Client: How does an antibody grip a site of exposed strands and loops, where acidic and basic side chains sit close together? My target is a Rieske domain-containing protein from Mucilaginibacter.

Target sequence: MAWYKVADAANLSTSFLMKVTAGGKQLCLVKADEKLYAVSATCPHAGADLSKGRCEEGKLVCPFHRYKYNLSTGRGDLGQNDFIRTYAVEQRDDGIYVEIKSFFENFRNRF

Starting Fv: VH: EVQLVESGGGLVQPGRSLRLSCAASGFTFLGGRMHWVRQVPGKGLEWVSGISSDSSKIGYVKSVKGRFTISRDNAKNSLYLQMNSLRAEDTALYYCVKTIIFSNYGHYLHSWGQGTLVTVSS VL: DIQMTQSPSTLSASVGDRVTITCRASQSISGYLAWYQQKPGKAPKFLIYKTSSLYRGTPSRFSGSGDGTEFSLTISSLQPDDFATYYCLENDDIYYTFGQGTKVEIK

This is the structural model for those sequences.
């Protein structure tokens, strides 16, 4: 497991939605209502960039088809039958860090 | 390096007031919640008050509500505790505390100052 | 308000012992429990978040468990550095409640 710094202290505003890269992955980093989330940046329905969407009451809304994903669980709204991957994230004193598991750990977690 | 420096403690008589200050440095003050936690020497920890980064959420322990007021000045990277109508039971070491944030799990008390001592006695 | 009750208040143990500290909430908590360690004259040290997740730098001999109203901190093999006072902490958004503390001292 490795923690990657994805945002500097200067980016610690009260709210944001932005795309970041960690461990070769494109992620959507969301801070809203002093809650912090990291999820996959690619919408599973149509491949849209979720960082171009918006955050509504703990959900990430895809910019194209208004598909919604719970930021805490990654689960799609009722009727979507999909999900996005979530990642552990910590706001530290010097920035924001995301945990990326190794290939072996990711393979094991799929079973 | 995170530094939190409390000041304003002292010896006061019951019924009087004190204002505690905390000067913060080494982190983005606007990005996090701040708290006051107190401890009577040799005794346990008690959370006193907390304030969100934009001051839109404020909480107090029941024993101080209505007497104590927490505030912050984000331009000066400072946290304050106005303590009115002080009682002997308020005698404690008062810590300024900064949180860290974990996804889905909220805010955890993490970085502590050295504390400033408040003694309330006749 | 939620009350957090720790037991025991004091625990005497030897190096190498397995020790368990219990924290009971007065009502079921929907949030998560944290554990802190404090040595005399020092600020508390953050050990465990989310009931059972080790904070970075916390030795693997520490573990946390529980749900609802019953939570515990276990040290699988007590080391000299572990003699200290331990606090559980419940949080509910901006509000926090500490347990009264458990002192772990040398037998």
């Amino acid at each position: 497991m490795a923690w990657y710094k994805v945002a500097d202290a200067a980016n610690l505003s009260t709210s944001f939605l932005m795309k970041v890269t960690a461990g070769g992955k494109q992620l959507c980093l969301v801070k809203a209502d002093e809650k912090l989330y990291a999820v996959s940046a690619t919408c599973p329905h149509a491949g849209a960039d979720l960082s171009k969407g918006r955050c509504e009451e703990g959900k990430l809304v895809c910019p194209f088809h208004r598909y919604k994903y719970n930021l805490s669980t990654g689960r799609g709204d009722l009727g979507q039958n999909d999900f996005i991957r979530t990642y552990a994230v910590e706001q530290r004193d010097d920035g924001i860090y995301v945990e990326i598991k190794s290939f072996f750990e990711n393979f094991r977690n799929r079973f | 390096e995170v530094q939190l420096v409390e000041s304003g403690g002292g010896l006061v008589q019951p019924g009087r007031s004190l204002r505690l200050s905390c000067a913060a440095s080494g982190f983005t003050f606007l990005g996090g919640r701040m708290h006051w936690v107190r401890q009577v020497p040799g005794k346990g920890l008690e959370w006193v008050s907390g304030i969100s980064s934009d001051s839109s959420k404020i909480g107090y322990v029941k024993s101080v509500k209505g007497r104590f007021t927490i505030s912050r000045d984000n331009a000066k990277n400072s946290l304050y505790l106005q303590m009115n109508s002080l009682r002997a039971e308020d005698t404690a070491l008062y810590y300024c505390v900064k949180t860290i944030i974990f996804s889905n799990y909220g805010h955890y008390l993490h970085s502590w100052g050295q504390g400033t001592l408040v003694t309330v006695s006749s | 308000d939620i009350q957090m009750t720790q037991s025991p208040s004091t625990l005497s143990a030897s190096v190498g012992d397995r020790v368990t500290i219990t924290c009971r909430a007065s009502q079921s908590i929907s949030g998560y429990l944290a554990w802190y360690q404090q040595k005399p004259g020092k600020a508390p040290k953050f050990l465990i978040y989310k009931t059972s997740s080790l904070y970075r730098g916390t030795p693997s001999r520490f573990s946390g468990s529980g749900d609802g109203t019953e939570f515990s901190l276990t040290i699988s093999s007590l080391q000299p550095d572990d003699f200290a006072t331990y606090y559980c902490l419940e949080n509910d958004d901006i509000y926090y409640t500490f347990g009264q503390g458990t002192k772990v001292e040398i037998k």

Consultant: It has to satisfy both mixed charges and exposed backbone. Every structure and binding effect here is a computational prediction, not a measurement. Numbering runs sequentially along each chain.

Initially, VH CDR-H3 makes backbone hydrogen bonds with target V89 and Q91. VH R33, VH K98 and VL R56 form salt bridges with target E34, D93 and E90, respectively.

Client: What's the effect of VH G32V+I101V on binding?

Consultant: Negative, as predicted, so the start remains the running best. VH V101 keeps the backbone bond to target Q91 but loses isoleucine's packing there, while VH V32, like glycine, only grazes Q91. VH G31 also loses its bond to Q91. A looser fit around that glutamine may be responsible.

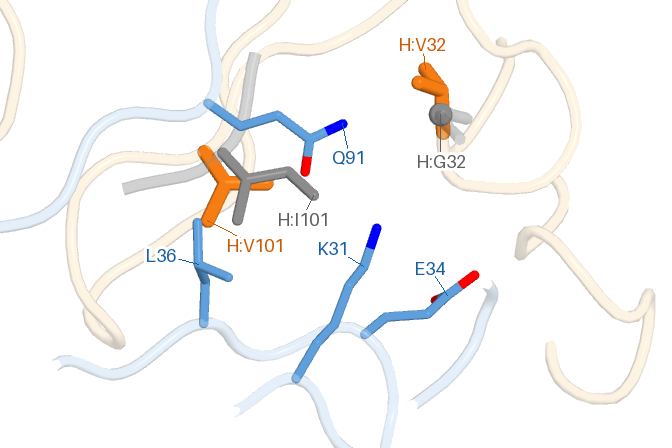
VH G32V+I101V near target K31, E34, L36 and Q91, with old side chains gray, new ones orange and target residues blue. Here and below, any dashes link polar atoms that lie close in one sampled model; the description keeps to bonds found in a majority of the models.

Client: Does VH N104D + VL R56K show enhanced affinity over the running best?

Consultant: No, predicted affinity is greatly diminished, and the complex cannot be placed reliably. VH N104 lies against target Y37 and hydrogen-bonds to S72; aspartate removes its side-chain donor and adds charge. Lysine at VL 56 stays positive but may not reproduce arginine's reach to target E90. Either could matter.

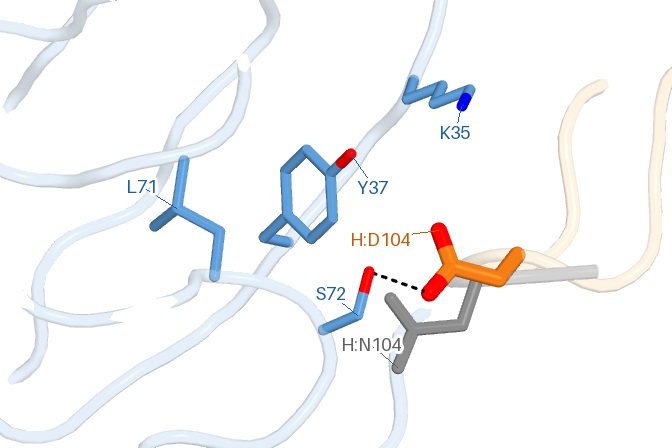
VH N104D with target K35, Y37, L71 and S72.

Client: I'm planning to introduce VH S52R+N104D+S111M. What happens to binding?

Consultant: Predicted binding decreases, and the docking is uncertain. VH S52 and S111 only skim target E34 and D93, so larger residues replace marginal contacts. N104D recurs, which makes it suspect, but it is never tested alone.

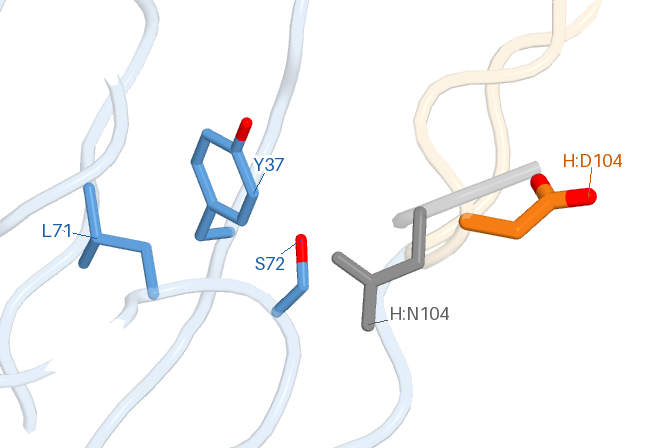
VH N104D beside target Y37, L71 and S72.

Client: What's the effect of VH S52T+S53R+S111Y?

Consultant: Strongly negative in the prediction, with no dependable arrangement. VH S53 in CDR-H2 hydrogen-bonds to target E34. Arginine might complement that acid, but its bulk may not fit where serine does. The other changes cloud that inference.

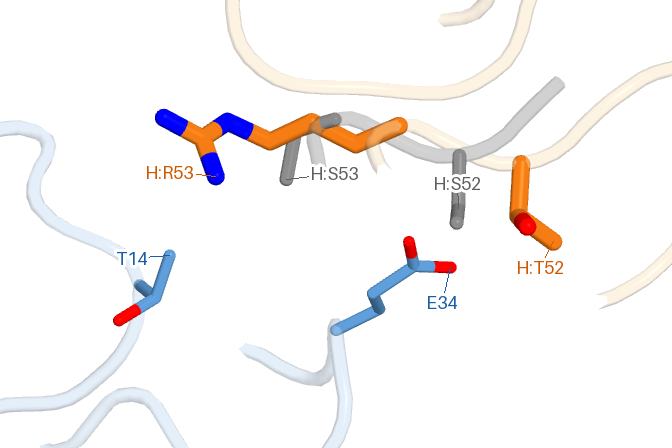
VH S52T+S53R near target T14 and E34.

Client: Does VH S53Y+S103L enhance affinity?

Consultant: No, computed affinity is greatly diminished, and the placement is unreliable. Both serines make hydrogen bonds: VH S53 to target E34, and VH S103 to the backbone of target V89. Leucine cannot replace that hydroxyl, and tyrosine holds its own much farther out.

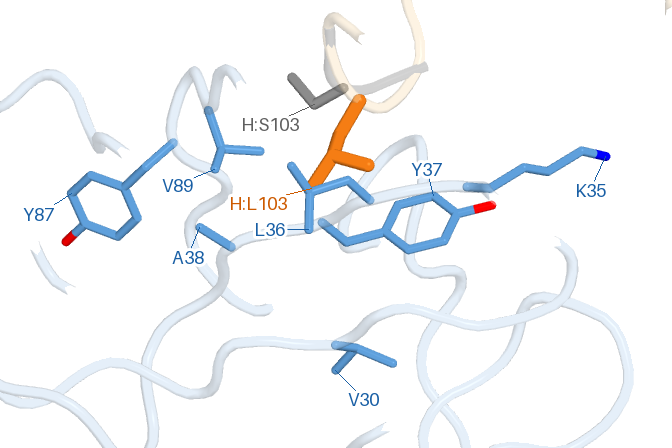
VH S103L, laid onto the earlier design's pose, with target L36, Y37, Y87 and V89.

Client: Suppose I introduce VH S103T+N104T. What happens?

Consultant: Binding is expected to decrease. VH T103 preserves the hydrogen bonds to target V89, though it loses packing there. VH T104 still rests against target Y37 and S72 but no longer bonds to S72, perhaps because its polar group has less reach.

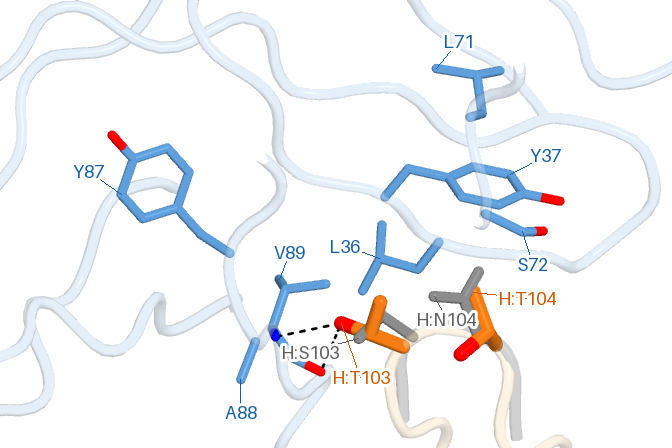
VH S103T+N104T with target Y37, S72, A88 and V89.

Client: And the effect of VH R33D+I101S?

Consultant: Strongly negative, computationally, with no trustworthy docking. VH R33 in CDR-H1 pairs with target E34, so aspartate would turn attraction into repulsion. Serine also removes the hydrocarbon that VH I101 lays against target Q91. Both are plausible costs.

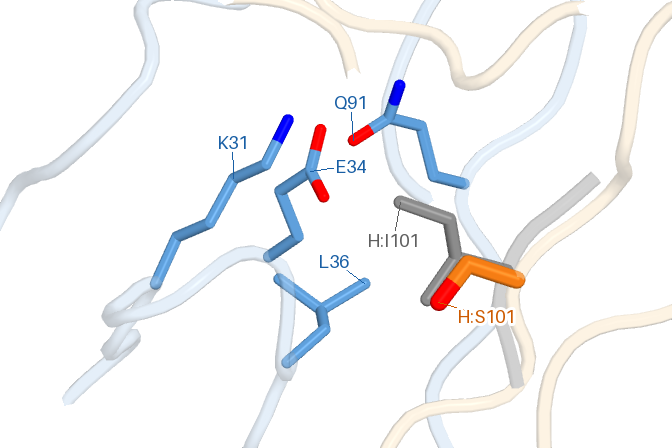
VH I101S, laid onto the earlier design's pose, near target K31, E34, L36 and Q91.

Client: Does VH F27I+F102W+H110Y improve on the running best?

Consultant: No, predicted affinity is diminished. VH I27 retains contact with target D93, and VH W102 adds target W3 to its contact with E90, while VH Y110 loses histidine's faint touch on D93. However, VH T28 releases target A9 and L12, and VH G31 loses its bond to Q91. Those CDR-H1 losses may outweigh the extra aromatic contact.

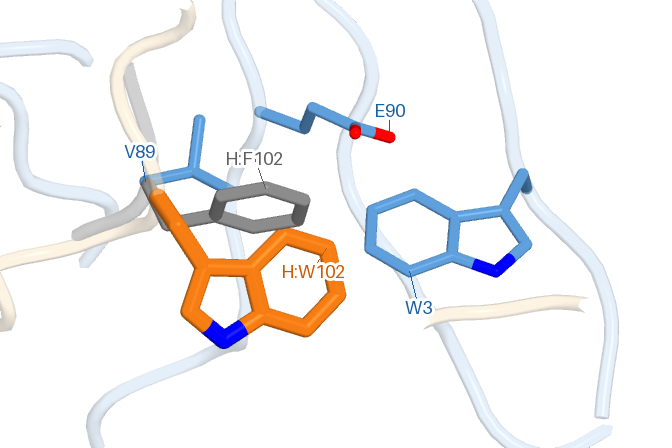
VH F102W with target W3, V89 and E90.

Client: What happens to binding with VH S103M+N104Y + VL Y55K?

Consultant: Modelled binding decreases sharply, leaving the geometry unresolved. Bulky residues replace the small polar pair that bonds to target V89 and S72. VL Y55 only brushes target E90, and lysine there adds positive charge in the vicinity of target R92. Crowding or repulsion could contribute.

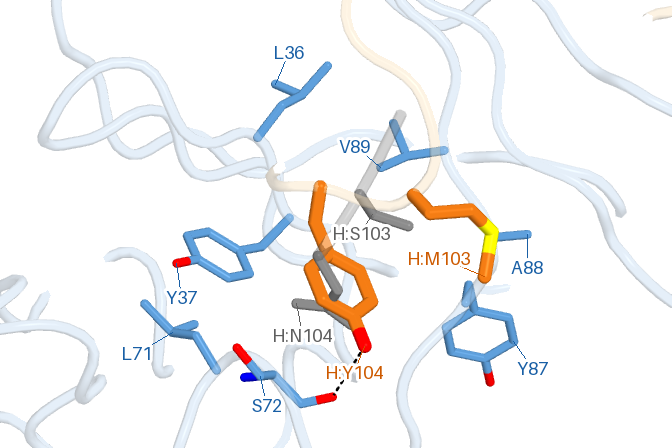
VH S103M+N104Y among target L36, Y37, S72 and V89.

Client: What's the effect of VH S103T+Y105N + VL Y55E?

Consultant: Positive, by prediction, and this variant becomes the running best. VH T103 keeps the bonds to target V89 and contacts A88. Where tyrosine had no stable partner, VH N105 meets target K35 and bonds to the backbone of L36. VL E55 in CDR-L2 forms a salt bridge with target R92.

These new partners plausibly outweigh VH N104's lost contacts with the S72 side chain, though no single change can take the credit.

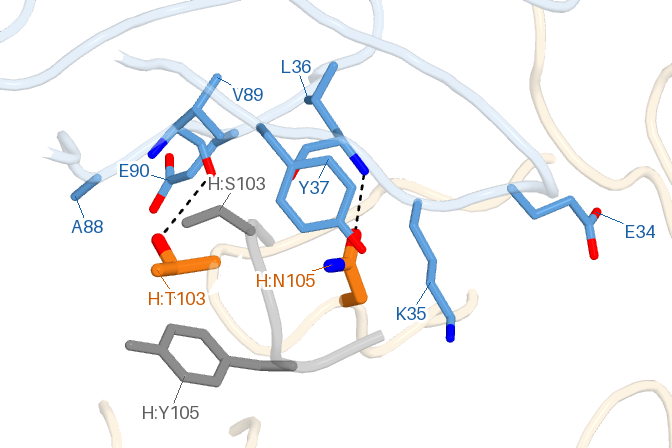
VH S103T+Y105N with target K35, L36, A88 and V89.

Client: Does VH T103V + VL Y49R enhance affinity over that?

Consultant: No, expected affinity is diminished. VL framework position 49 goes from grazing target E90 to forming a salt bridge with it. But VH V103 loses the hydrogen bonds to target V89 and leans on E90 instead, and VH K98 loses its bridge to D93. Valine has threonine's shape without its hydroxyl, suggesting that the hydroxyl helps hold the loop against the strand.

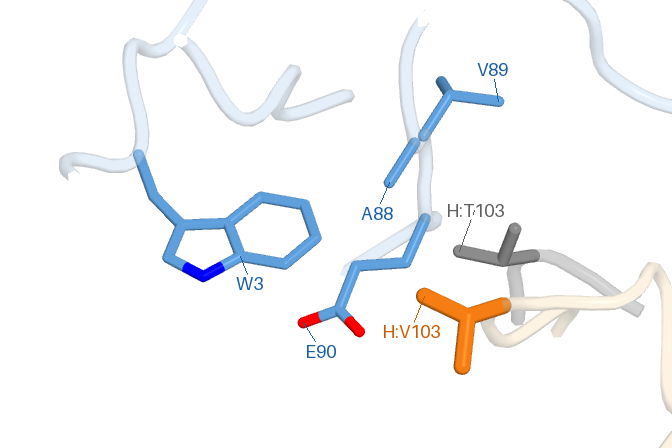
VH T103V near target W3, A88, V89 and E90.

Client: I'm considering VH G32Y+F102Y. What happens to binding?

Consultant: Predicted binding increases, making this the running best. Where glycine hardly reaches target Q91, VH Y32 nestles against L12, Q91 and R92 and bonds to the backbone of R92 and D93. VH Y102 keeps contact with target E90 but loses R92.

The VL E55 salt bridge and VH T103's backbone-to-backbone bond also drop out. The new contacts at VH 32 are the likeliest compensation, though that change is not isolated.

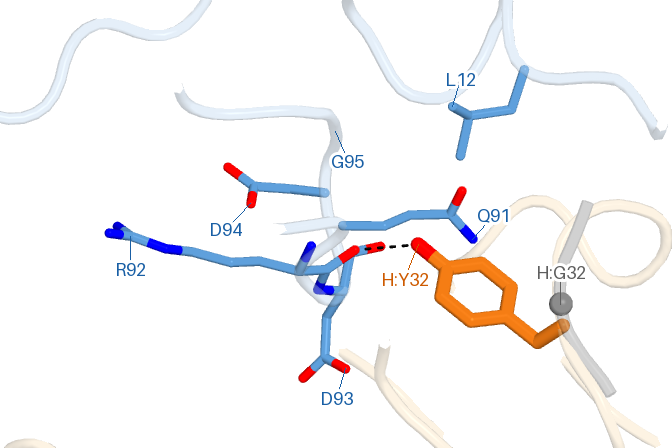
VH G32Y with target L12, Q91, R92 and D93.

Client: What's the effect of VH Y32L+R33A+S53N?

Consultant: Strongly negative in the prediction, and the binder shifts position. VH L32 retains only contact with target Q91, having no hydroxyl for the backbone bonds. VH A33 gives up the salt bridge to target E34. VH N53 keeps its backbone bond to E34 and gains contacts with target T14, apparently too little to offset the CDR-H1 losses.

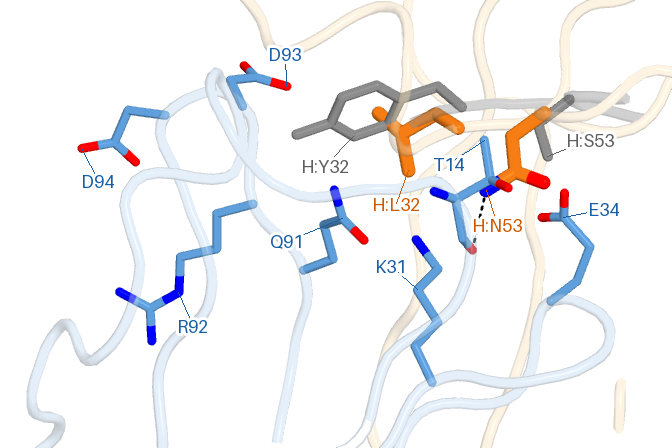
VH Y32L+S53N with target T14, E34, Q91, R92 and D93.

Client: Does VH G31T + VL Y49R show enhanced affinity?

Consultant: Yes, enhanced according to the prediction, so both changes carry forward. VH T31 trades glycine's backbone bonds to target K31 and Q91 for a side-chain bond to Q91 and packing against L12 and S13. VL R49 again bridges to target E90, despite the nearby positive R92. VH Y32 gains a bond to Q91 while shedding some packing.

VL Y49R also appears in the losing variant with VH T103V, so that salt bridge does not guarantee a gain.

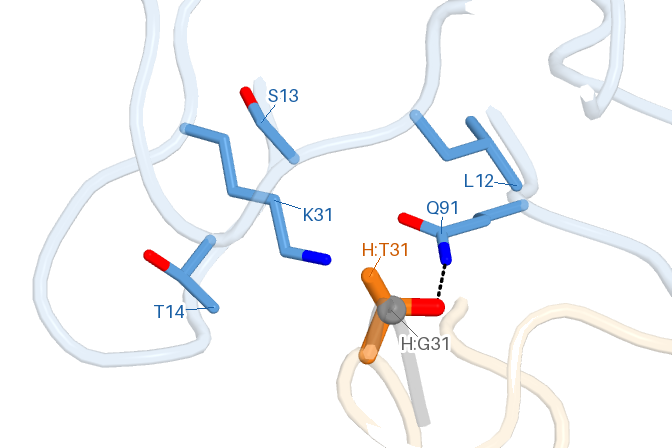
VH G31T beside target L12, S13, K31 and Q91.

Client: If I introduce VH T28N+Y102R, what happens?

Consultant: Computed binding decreases. VH N28 keeps the bond to the backbone of target A9 and adds one to L12. VH R102 still touches target E90 but forms no salt bridge, loses A88 and sits near target R92. That repulsion may contribute, along with VH Y32's lost bond to Q91.

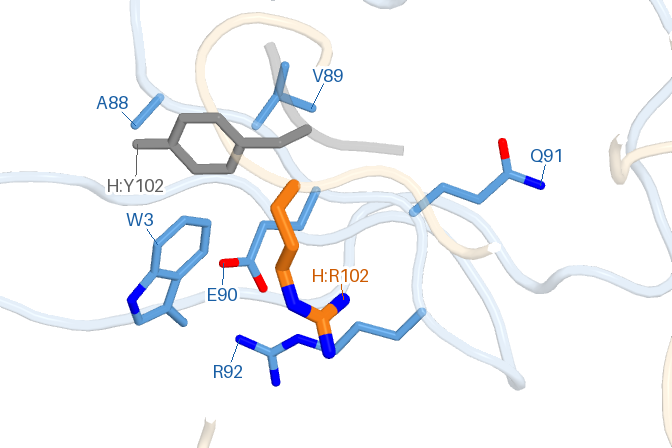
VH Y102R with target A88, E90 and R92.

Client: What's the effect of VH I100M+T103S?

Consultant: Negative, as modelled. Packing at VH 100 moves from target E90 to R92. VH S103 keeps the hydrogen bonds to target V89 but loses threonine's packing there. VH T31 loses contact with target S13, and VH Y32 its bond to Q91. The fit may be looser, but the contacts don't single out a cause.

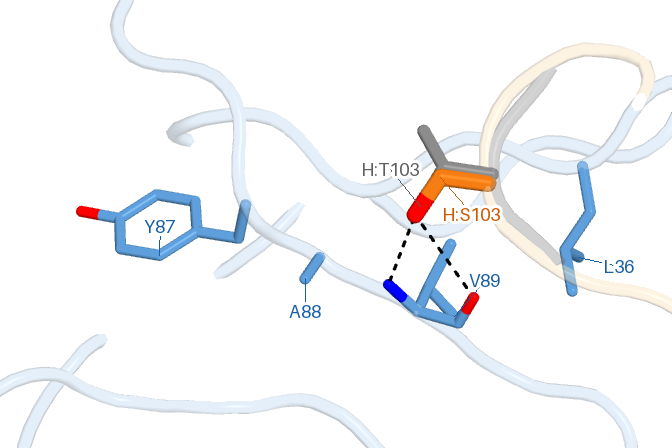
VH T103S with target L36, Y87, A88 and V89.

Client: Which design is best overall?

Consultant: The one carrying VH G31T+G32Y+F102Y+S103T+Y105N and VL Y49R+Y55E. It is predicted to bind far better than the start, with a confidently modelled interface.

Final Fv: VH: EVQLVESGGGLVQPGRSLRLSCAASGFTFLTYRMHWVRQVPGKGLEWVSGISSDSSKIGYVKSVKGRFTISRDNAKNSLYLQMNSLRAEDTALYYCVKTIIYTNNGHYLHSWGQGTLVTVSS VL: DIQMTQSPSTLSASVGDRVTITCRASQSISGYLAWYQQKPGKAPKFLIRKTSSLERGTPSRFSGSGDGTEFSLTISSLQPDDFATYYCLENDDIYYTFGQGTKVEIK

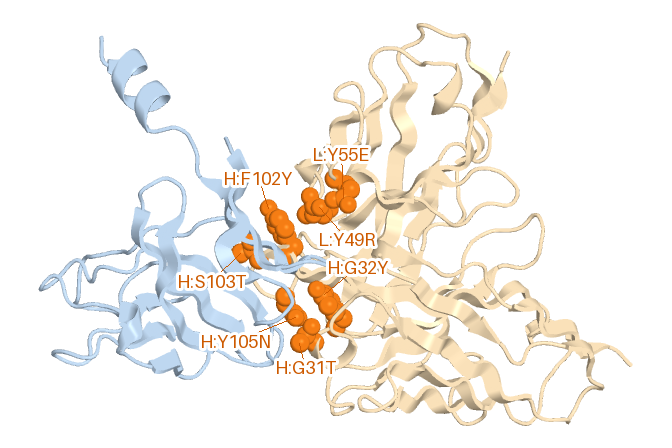
The whole final complex, with the target pale blue, the binder pale orange and side chains that differ from the start as orange spheres.

Client: What does this target want from a binder?

Consultant: The predictions favor CDR-H3 lying along the target's V89 to Q91 strand. That means isoleucines at VH 100 and 101, an aromatic at 102 and a small hydroxyl residue at 103, threonine in the best design. Asparagines at VH 104 and 105 meet target K35, L36, Y37 and S72. In CDR-H1, VH T31 and Y32 combine packing with hydrogen bonds around target Q91.

They also favor matched charges: VH R33 with target E34, supported by a small polar VH S53; VH K98 with D93; VL R49 with E90; and VL E55 with R92, a bridge present again in the final model.

They disfavor variants that remove the hydroxyl at VH 103, replace VH N104 or R33, shrink VH I101, enlarge VH S53 or put arginine at VH 102. Every variant combines changes, so these preferences remain inferences.